# Tuning a nanobody against a peroxiredoxin

The starting design is a 122-residue nanobody that sits across a patch of helices and loops on a thioredoxin-dependent peroxiredoxin from a Chloroflexota bacterium. Every structure and outcome here comes from computational prediction, and no binding has been measured.

Target sequence: MQTLKVGDPAPEFTLPDENGNPVSLADFRGKRIVLFFYPRDNTPGCTAQACGFRDEFAVIQDKNAVVLGVSGQGAKSHQSFKAKHSLPFPLLSDEDHSVSVKYGVWGEKRFMGRLITNRSHFVIGPDGKLEDVQVGVSPGDSVKLAVSTIRGQTKVSG

Starting nanobody: EVQLQASGGGLVQAGGSLRLSCAASGSGLEIIYRAWYRQSPGKERELVAKSFGLSPNYADSVKGRFTISNDAAKNTVDLQMNSLKPEDTAVYYCNAQVSDPFSDTDDAKDVWGQGTQVTVSS

Predicted starting complex, target first:
């Protein structure tokens, strides 16, 4: 079991985006990243979180930051979700949940006996270290806290 | 199943303040947002405040006087009501939109708490 904290290096990954193109965490060195994990495309909570980040996207971009969403669904589902809500950022497929396990957001939370992703976000600094860690966060609080960190509310720890 | 309990109502003089709390209990469903509504005698229920993300929405009649906030430690959504006026007299209802994490967006449900009476005397 992995519990991440501010100042830890963010676990590395490579996952396909909604077009099948590989996206690696290392591709974004020098930029700040909002990495959010959500249970399932097109559910109300996941839609609220993703649309919240879409609505703040200009602020995030102004701070030289990017947004990446991760769920266990494949590219076709992500393409549909992205198109339906005009999401301007990549949605990455973690179908076997291996990356979600590395981030500590898969394996424990359940709904009606079935494992589900624990809604979360991680703000990753330009040096690859975590600047904000929120596991078990509401959609609205995720947007609020991640954007606050992007605006410079949290210092990088060593 | 999610249940909502509103509290904090009462009688207050015009110009006074009250703080309402909406506690959520139950399990299984995810709460997406919570809101406060109110209903005065002879009128339809109206939105007072809705909390999501960085920018809460307020009815025009309460802007600058009411503040909605989350208290994560207590699992409540509170409504701080300042500079109360007799026209704020109403039953105040908390509301939550909830969802099954496997349901389509269109299947979100509203859950309502019991009302709490706020009476503002002149």
């Amino acid at each position: 079991m992995q519990t991440l904290k501010v100042g830890d290096p963010a676990p590395e990954f490579t996952l396909p985006d909604e077009n099948g193109n590989p996206v690696s965490l290392a591709d974004f060195r020098g930029k700040r990243i909002v990495l959010f994990f959500y249970p399932r495309d097109n559910t109300p909570g996941c839609t609220a979180q993703a649309c919240g980040f879409r609505d703040e996207f200009a602020v995030i971009q102004d701070k030289n930051a990017v947004v990446l969403g991760v769920s266990g669904q494949g590219a076709k589902s992500h393409q549909s979700f992205k198109a339906k809500h005009s999401l301007p950022f990549p949605l990455l497929s973690d179908e076997d949940h291996s990356v979600s396990v590395k981030y500590g957001v898969w394996g424990e939370k359940r709904f009606m006996g079935r494992l589900i992703t624990n809604r979360s976000h991680f703000v990753i600094g330009p040096d690859g270290k975590l600047e904000d860690v929120q596991v078990g966060v509401s959609p609205g609080d995720s947007v609020k806290l991640a954007v606050s960190t992007i605006r410079g509310q949290t210092k990088v720890s060593g | 199943e999610v249940q909502l309990q509103a509290s904090g109502g009462g009688l207050v003089q015009a110009g006074g303040s009250l703080r309402l709390s909406c506690a959520a209990s139950g399990s299984g469903l995810e709460i997406i947002y919570r809101a406060w509504y109110r209903q005065s005698p002879g009128k339809e229920r109206e939105l007072v405040a809705k909390s999501f993300g960085l920018s809460p929405n307020y009815a025009d009649s309460v802007k600058g006087r009411f503040t909605i906030s989350n208290d994560a430690a207590k699992n409540t959504v509170d409504l701080q009501m300042n500079s109360l006026k007799p026209e704020d007299t109403a039953v105040y209802y908390c509301n939550a939109q909830v969802s099954d994490p496997f349901s389509d967006t269109d299947d979100a449900k509203d859950v309502w708490g019991q009302g709490t009476q706020v009476t503002v005397s002149s």

Numbering runs sequentially along each chain, without an antibody scheme. In CDR1, E30 forms a salt bridge with the target's R119, and I32 rests against target P44 and G45. CDR2 lays F52 and L54 on the target's helices. CDR3 reaches target P44 and the loop residues F111, R114 and I116, while its T105 hydrogen-bonds to target N42 and T47. This is our first working design.

## Variant 1: positions 53 and 101

We begin with G to Q at position 53 and P to S at position 101. G53, in CDR2, grazes the target's G140 and K144, while P101, in CDR3, lies against target F111 and I116.

Predicted affinity falls, and the variant has no reliable pose. Serine may be a poor substitute for a rigid, nonpolar ring, or glutamine may crowd the helix.

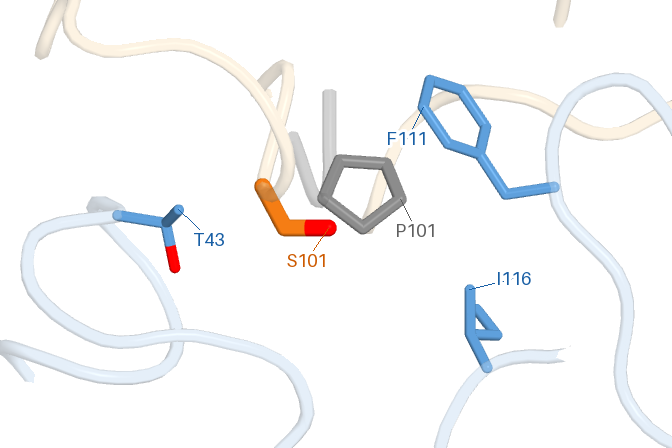
P to S at position 101 near target T43, F111 and I116, with the old side chain gray, the new one orange and target residues blue. Dashes in these pictures mark polar contacts in a single prediction; a bond that most other predictions lack is treated as absent in the text.

## Variant 2: position 52

Next comes F to M at position 52, where the CDR2 phenylalanine covers the target's A48, P139 and G140.

Predicted binding is weaker, with no dependable placement of the nanobody. Methionine is also hydrophobic, so the shape of the flat ring probably matters here.

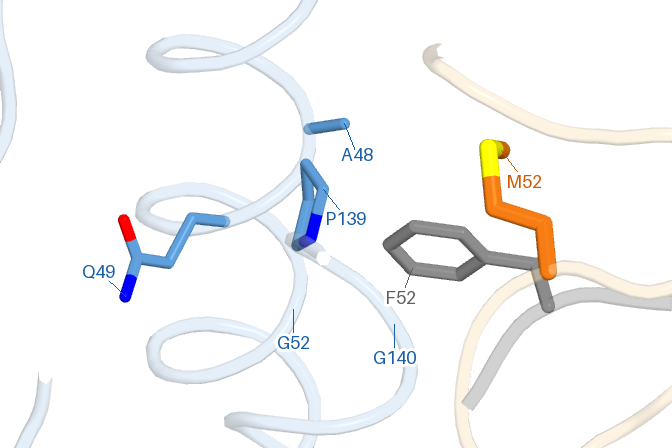
F to M at position 52, beside target A48, P139 and G140.

## Variant 3: positions 102 and 108

Both mutations are in CDR3: F to H at position 102 and A to G at position 108. F102 contacts the target's F111, R114 and I116, and A108 touches target P44.

The modelled interface deteriorates and the pose becomes uncertain. Histidine brings polarity to a largely greasy spot and glycine removes a methyl group, so either could be responsible.

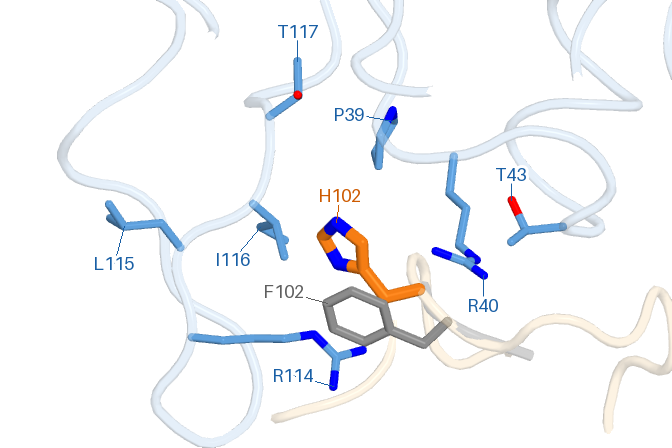
F to H at position 102, with target R40, R114 and I116 nearby.

## Variant 4: position 52

Here the mutation is F to W at position 52, again replacing the ring over target A48, P139 and G140.

Predicted affinity drops, and no convincing pose emerges. With both a flexible chain and a larger ring faring worse, this site seems to fit phenylalanine closely.

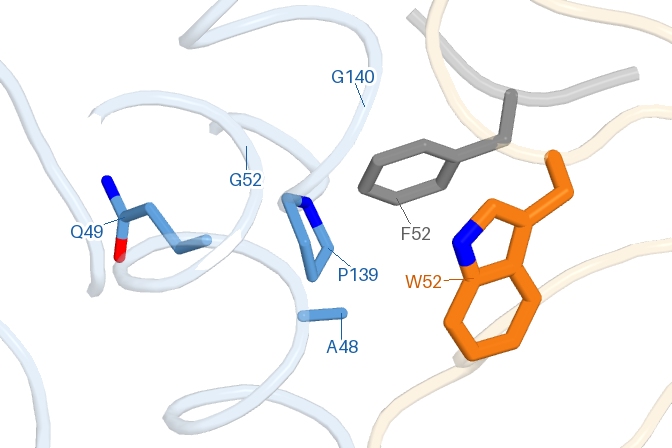
F to W at position 52, beside target A48, P139 and G140.

## Variant 5: positions 30 and 99

This variant combines E to Q at position 30 with S to P at position 99. E30 pairs with the target's R119, and S99 in CDR3 sits against target P44.

The result is weaker predicted binding and an unresolved pose. Neutral glutamine cannot make a salt bridge, though proline might also distort CDR3.

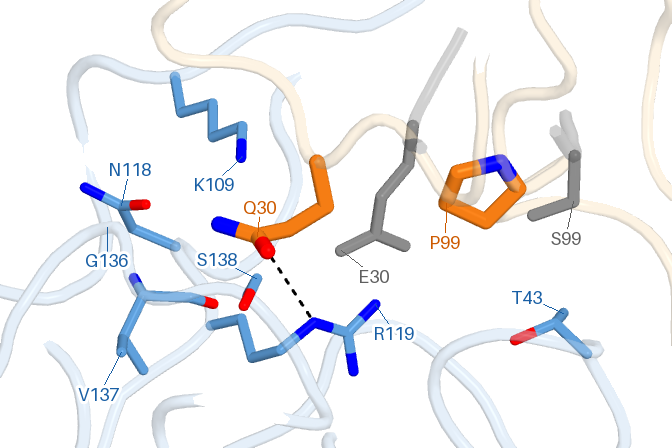
E to Q at position 30 and S to P at position 99, with target T43, R119 and S138.

## Variant 6: positions 54 and 101

Now we try L to S at position 54 and P to A at position 101. L54 lies among the target's E56, K144 and V147, and P101 meets target F111 and I116.

The modelled interface deteriorates, leaving no trustworthy pose. Both mutations remove nonpolar surface, a plausible cost that cannot be divided between them.

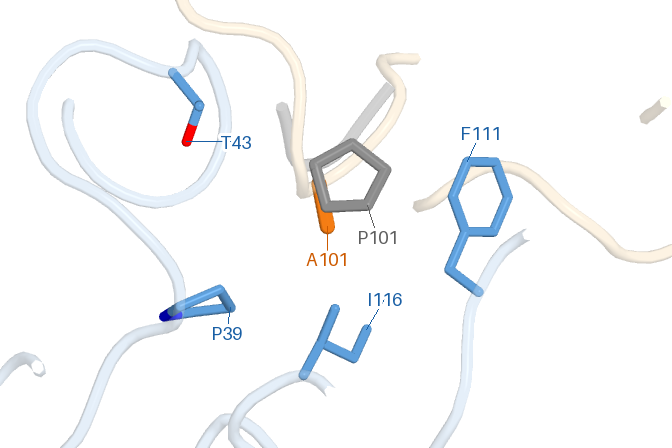
P to A at position 101, near target F111 and I116.

## Variant 7: positions 30 and 102

The mutations are E to D at position 30 and F to L at position 102. The old residues supply the salt bridge to target R119 and the contacts with target F111, R114 and I116, respectively.

Predicted affinity rises, and this becomes the working design. D30 keeps the salt bridge. L102 retains contact with I116, and its backbone hydrogen-bonds to target R40. In the nanobody framework, N70 gains a hydrogen bond to target D141. Shorter side chains that preserve charge and hydrophobicity may let the nanobody settle better, though neither mutation is tested alone.

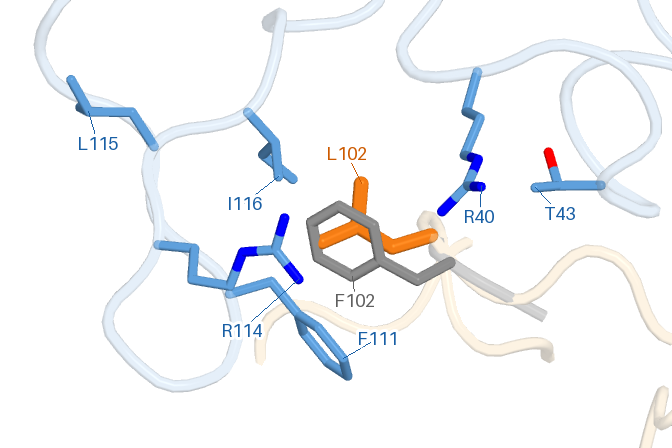
F to L at position 102, among target R40, F111, R114 and I116.

## Variant 8: positions 29 and 30

In CDR1, we make L to F at position 29 and D to R at position 30. L29 currently leans on the target's F111, and D30 pairs with target R119.

Predicted affinity falls sharply, and the pose is unreliable. Placing a positive charge opposite R119 is the likeliest cause, although the phenylalanine may contribute.

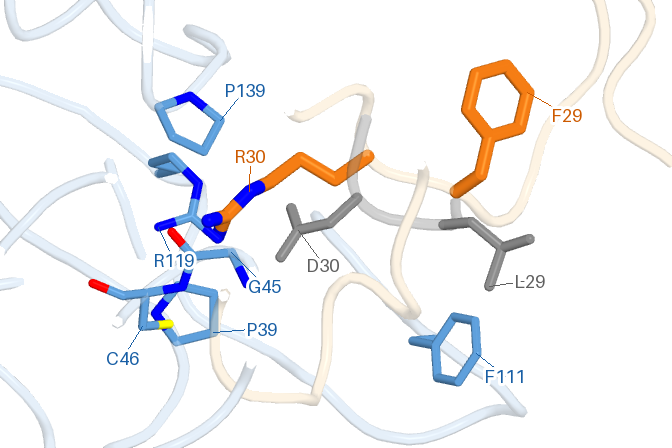
L to F at position 29 and D to R at position 30, laid onto the working design's pose near target F111 and R119.

## Variant 9: positions 99 and 103

This CDR3 pair is S to R at position 99 and S to D at position 103. S99 contacts the target's P44, while S103 only brushes target T43 and P44.

Predicted binding is much weaker, with no clear docking arrangement. This uncharged stretch of the target may have little room for arginine or little to offer either charge.

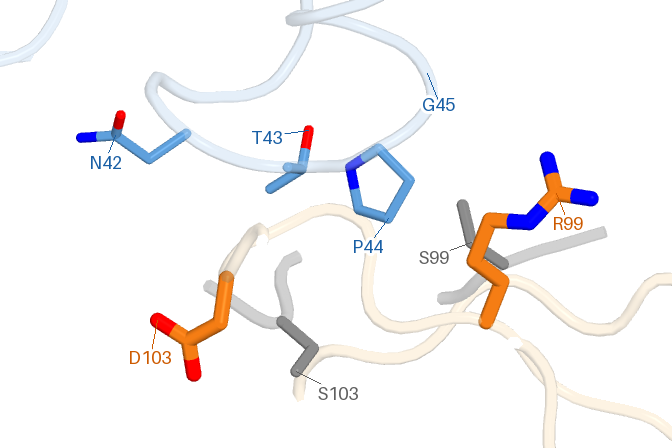
S to R at position 99 and S to D at position 103, by target T43 and P44.

## Variant 10: position 100

A single mutation follows, D to P at position 100. This CDR3 aspartate rests against the target's F111.

The modelled interface improves, so P100 is carried forward. It still meets F111, and a nonpolar ring probably suits that aromatic neighbour better than a carboxylate does. Proline may also stiffen the loop. The gain comes despite lost contacts: nanobody L29 leaves F111, I32 leaves target G45, and L102 loses its hydrogen bond to target R40.

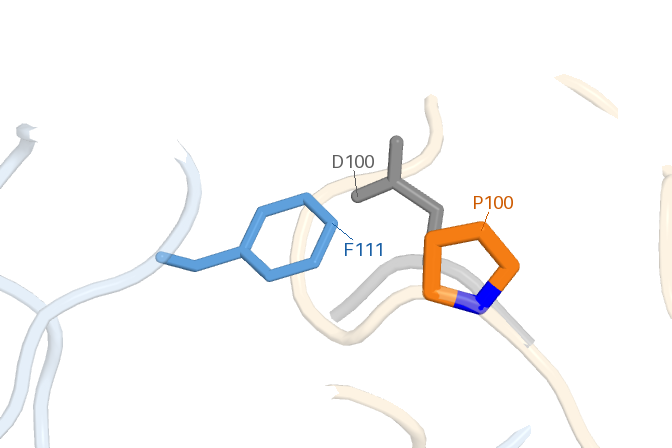
D to P at position 100, next to target F111.

## Variant 11: positions 53 and 54

Back in CDR2, we pair G to D at position 53 with L to V at position 54. G53 skims the target's G140, V143 and K144, and L54 contacts target E56, K144 and V147.

The modelled interface deteriorates badly, and the nanobody has no settled position. Aspartate may be uncomfortable beside V143, or valine may lack leucine's reach.

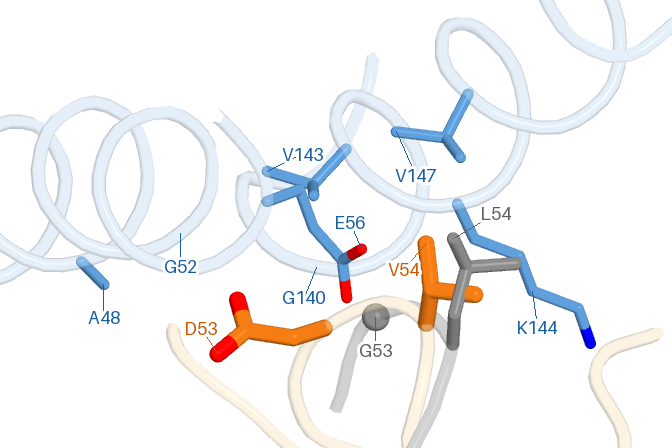
G to D at position 53 and L to V at position 54, facing target E56, V143, K144 and V147.

## Variant 12: positions 30 and 55

This time it is D to E at position 30 and S to Y at position 55. D30 holds the salt bridge to target R119, and S55 in CDR2 lightly touches target E56.

Predicted affinity falls steeply. Yet E30 keeps the bridge and adds contact with target P139, Y55 lies against E56 and hydrogen-bonds to target R151, and L102 regains its bond to target R40. These contacts do not explain the loss, a reminder that a busier interface need not be a better one.

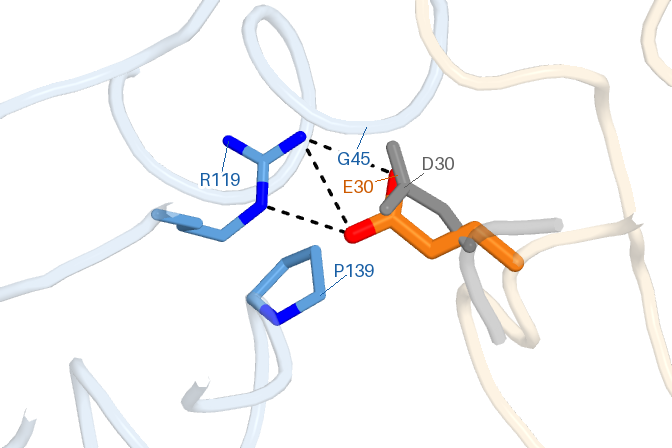
D to E at position 30, near target G45, R119 and P139.

## Variant 13: positions 28 and 108

We next combine G to Y at position 28 with A to V at position 108. G28 in CDR1 is just within reach of the target's F111, and A108 touches target P44.

Predicted binding is essentially unchanged, so the working design stays. Y28 lies against F111, V108 meets P44, and L102 recovers its hydrogen bond to target R40, all without evident net benefit.

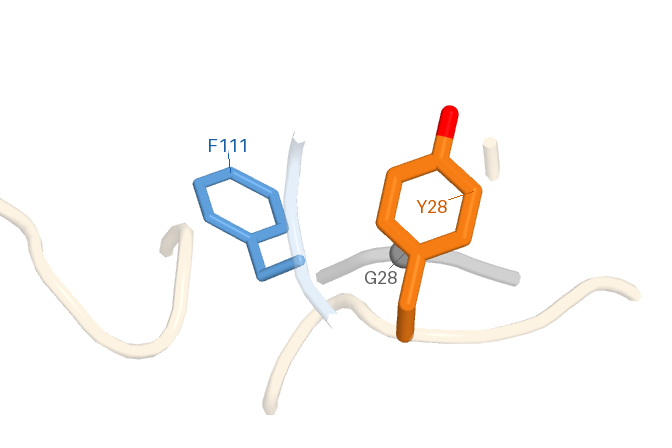
G to Y at position 28, next to target F111.

## Variant 14: positions 53 and 56

These CDR2 mutations are G to A at position 53 and P to A at position 56. G53 has only glancing contact with target G140, V143 and K144, and P56 has no consistent partner.

Predicted binding is stronger, and both mutations join the working design. A53 nestles against G140 and V143, and L102 again hydrogen-bonds to target R40. A methyl group may fill a gap that suits larger, polar glutamine or aspartate poorly. A56 makes no stable contact but could help by changing the loop's shape.

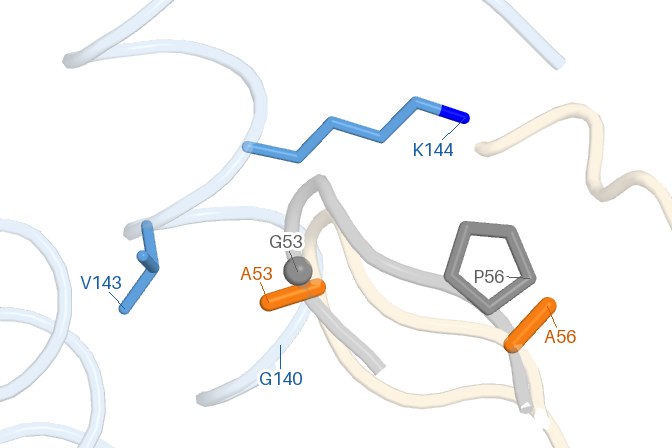
G to A at position 53 and P to A at position 56, with target G140, V143 and K144.

## Variant 15: positions 29 and 108

Here we make L to Y at position 29 and A to L at position 108. L29 now has no regular target contact, and A108 only grazes the target's P44.

Predicted affinity rises, and both mutations are kept. L108 rests against P44, nanobody I32 loses its contact there, and the backbone of S103 gains a hydrogen bond to target R40. Leucine may cover P44 better than smaller residues do. Y29 stays off the target, but an indirect contribution remains possible.

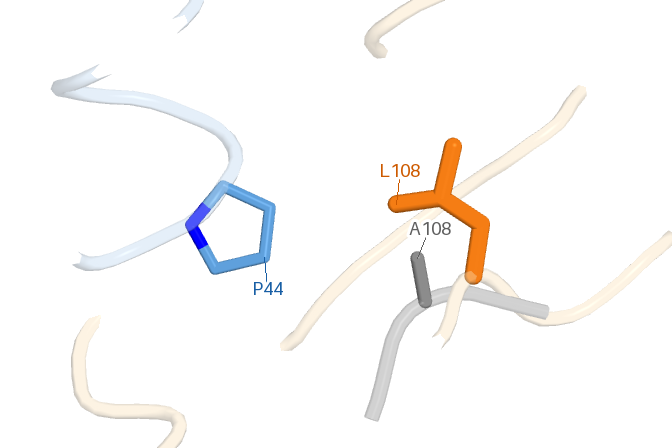
A to L at position 108, beside target P44.

## What this target wants

Variant 15 is the best design overall, with much stronger predicted binding than the start and a confidently modelled interface.

Final nanobody: EVQLQASGGGLVQAGGSLRLSCAASGSGYDIIYRAWYRQSPGKERELVAKSFALSANYADSVKGRFTISNDAAKNTVDLQMNSLKPEDTAVYYCNAQVSPPLSDTDDLKDVWGQGTQVTVSS

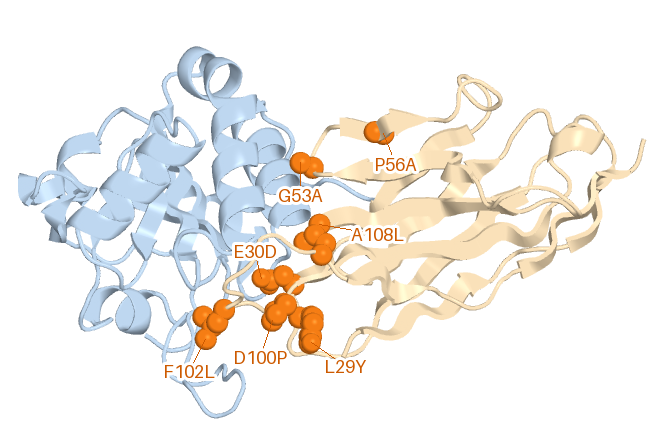
The whole final complex, with the target pale blue, the nanobody pale orange and side chains that differ from the start as orange spheres.

On the target's helices, the predictions favor closely fitting nonpolar side chains: nanobody F52 over A48, P139 and G140, a small A53 against G140 and V143, and L54 reaching E56, K144 and V147. The framework adds support, with N70 hydrogen-bonding to target D141 and K144, and A72 touching D141.

In CDR3, they favor P100, P101 and L102 against the target's F111 and I116 patch, with a small S99 and a hydrophobic L108 at target P44. Acidic partners suit two target arginines. Nanobody D30 pairs with R119, and D104 pairs with R40, which also hydrogen-bonds to the backbone of nanobody L102 and S103.

The clearest changes to avoid are methionine or tryptophan at position 52, each tested alone. Evidence from paired mutations is less certain, but the predictions also disfavor losing the negative charge at 30, shrinking L54, replacing P101, putting polar residues at 53 or 102, adding charges at 99 and 103, and combining E30 with Y55.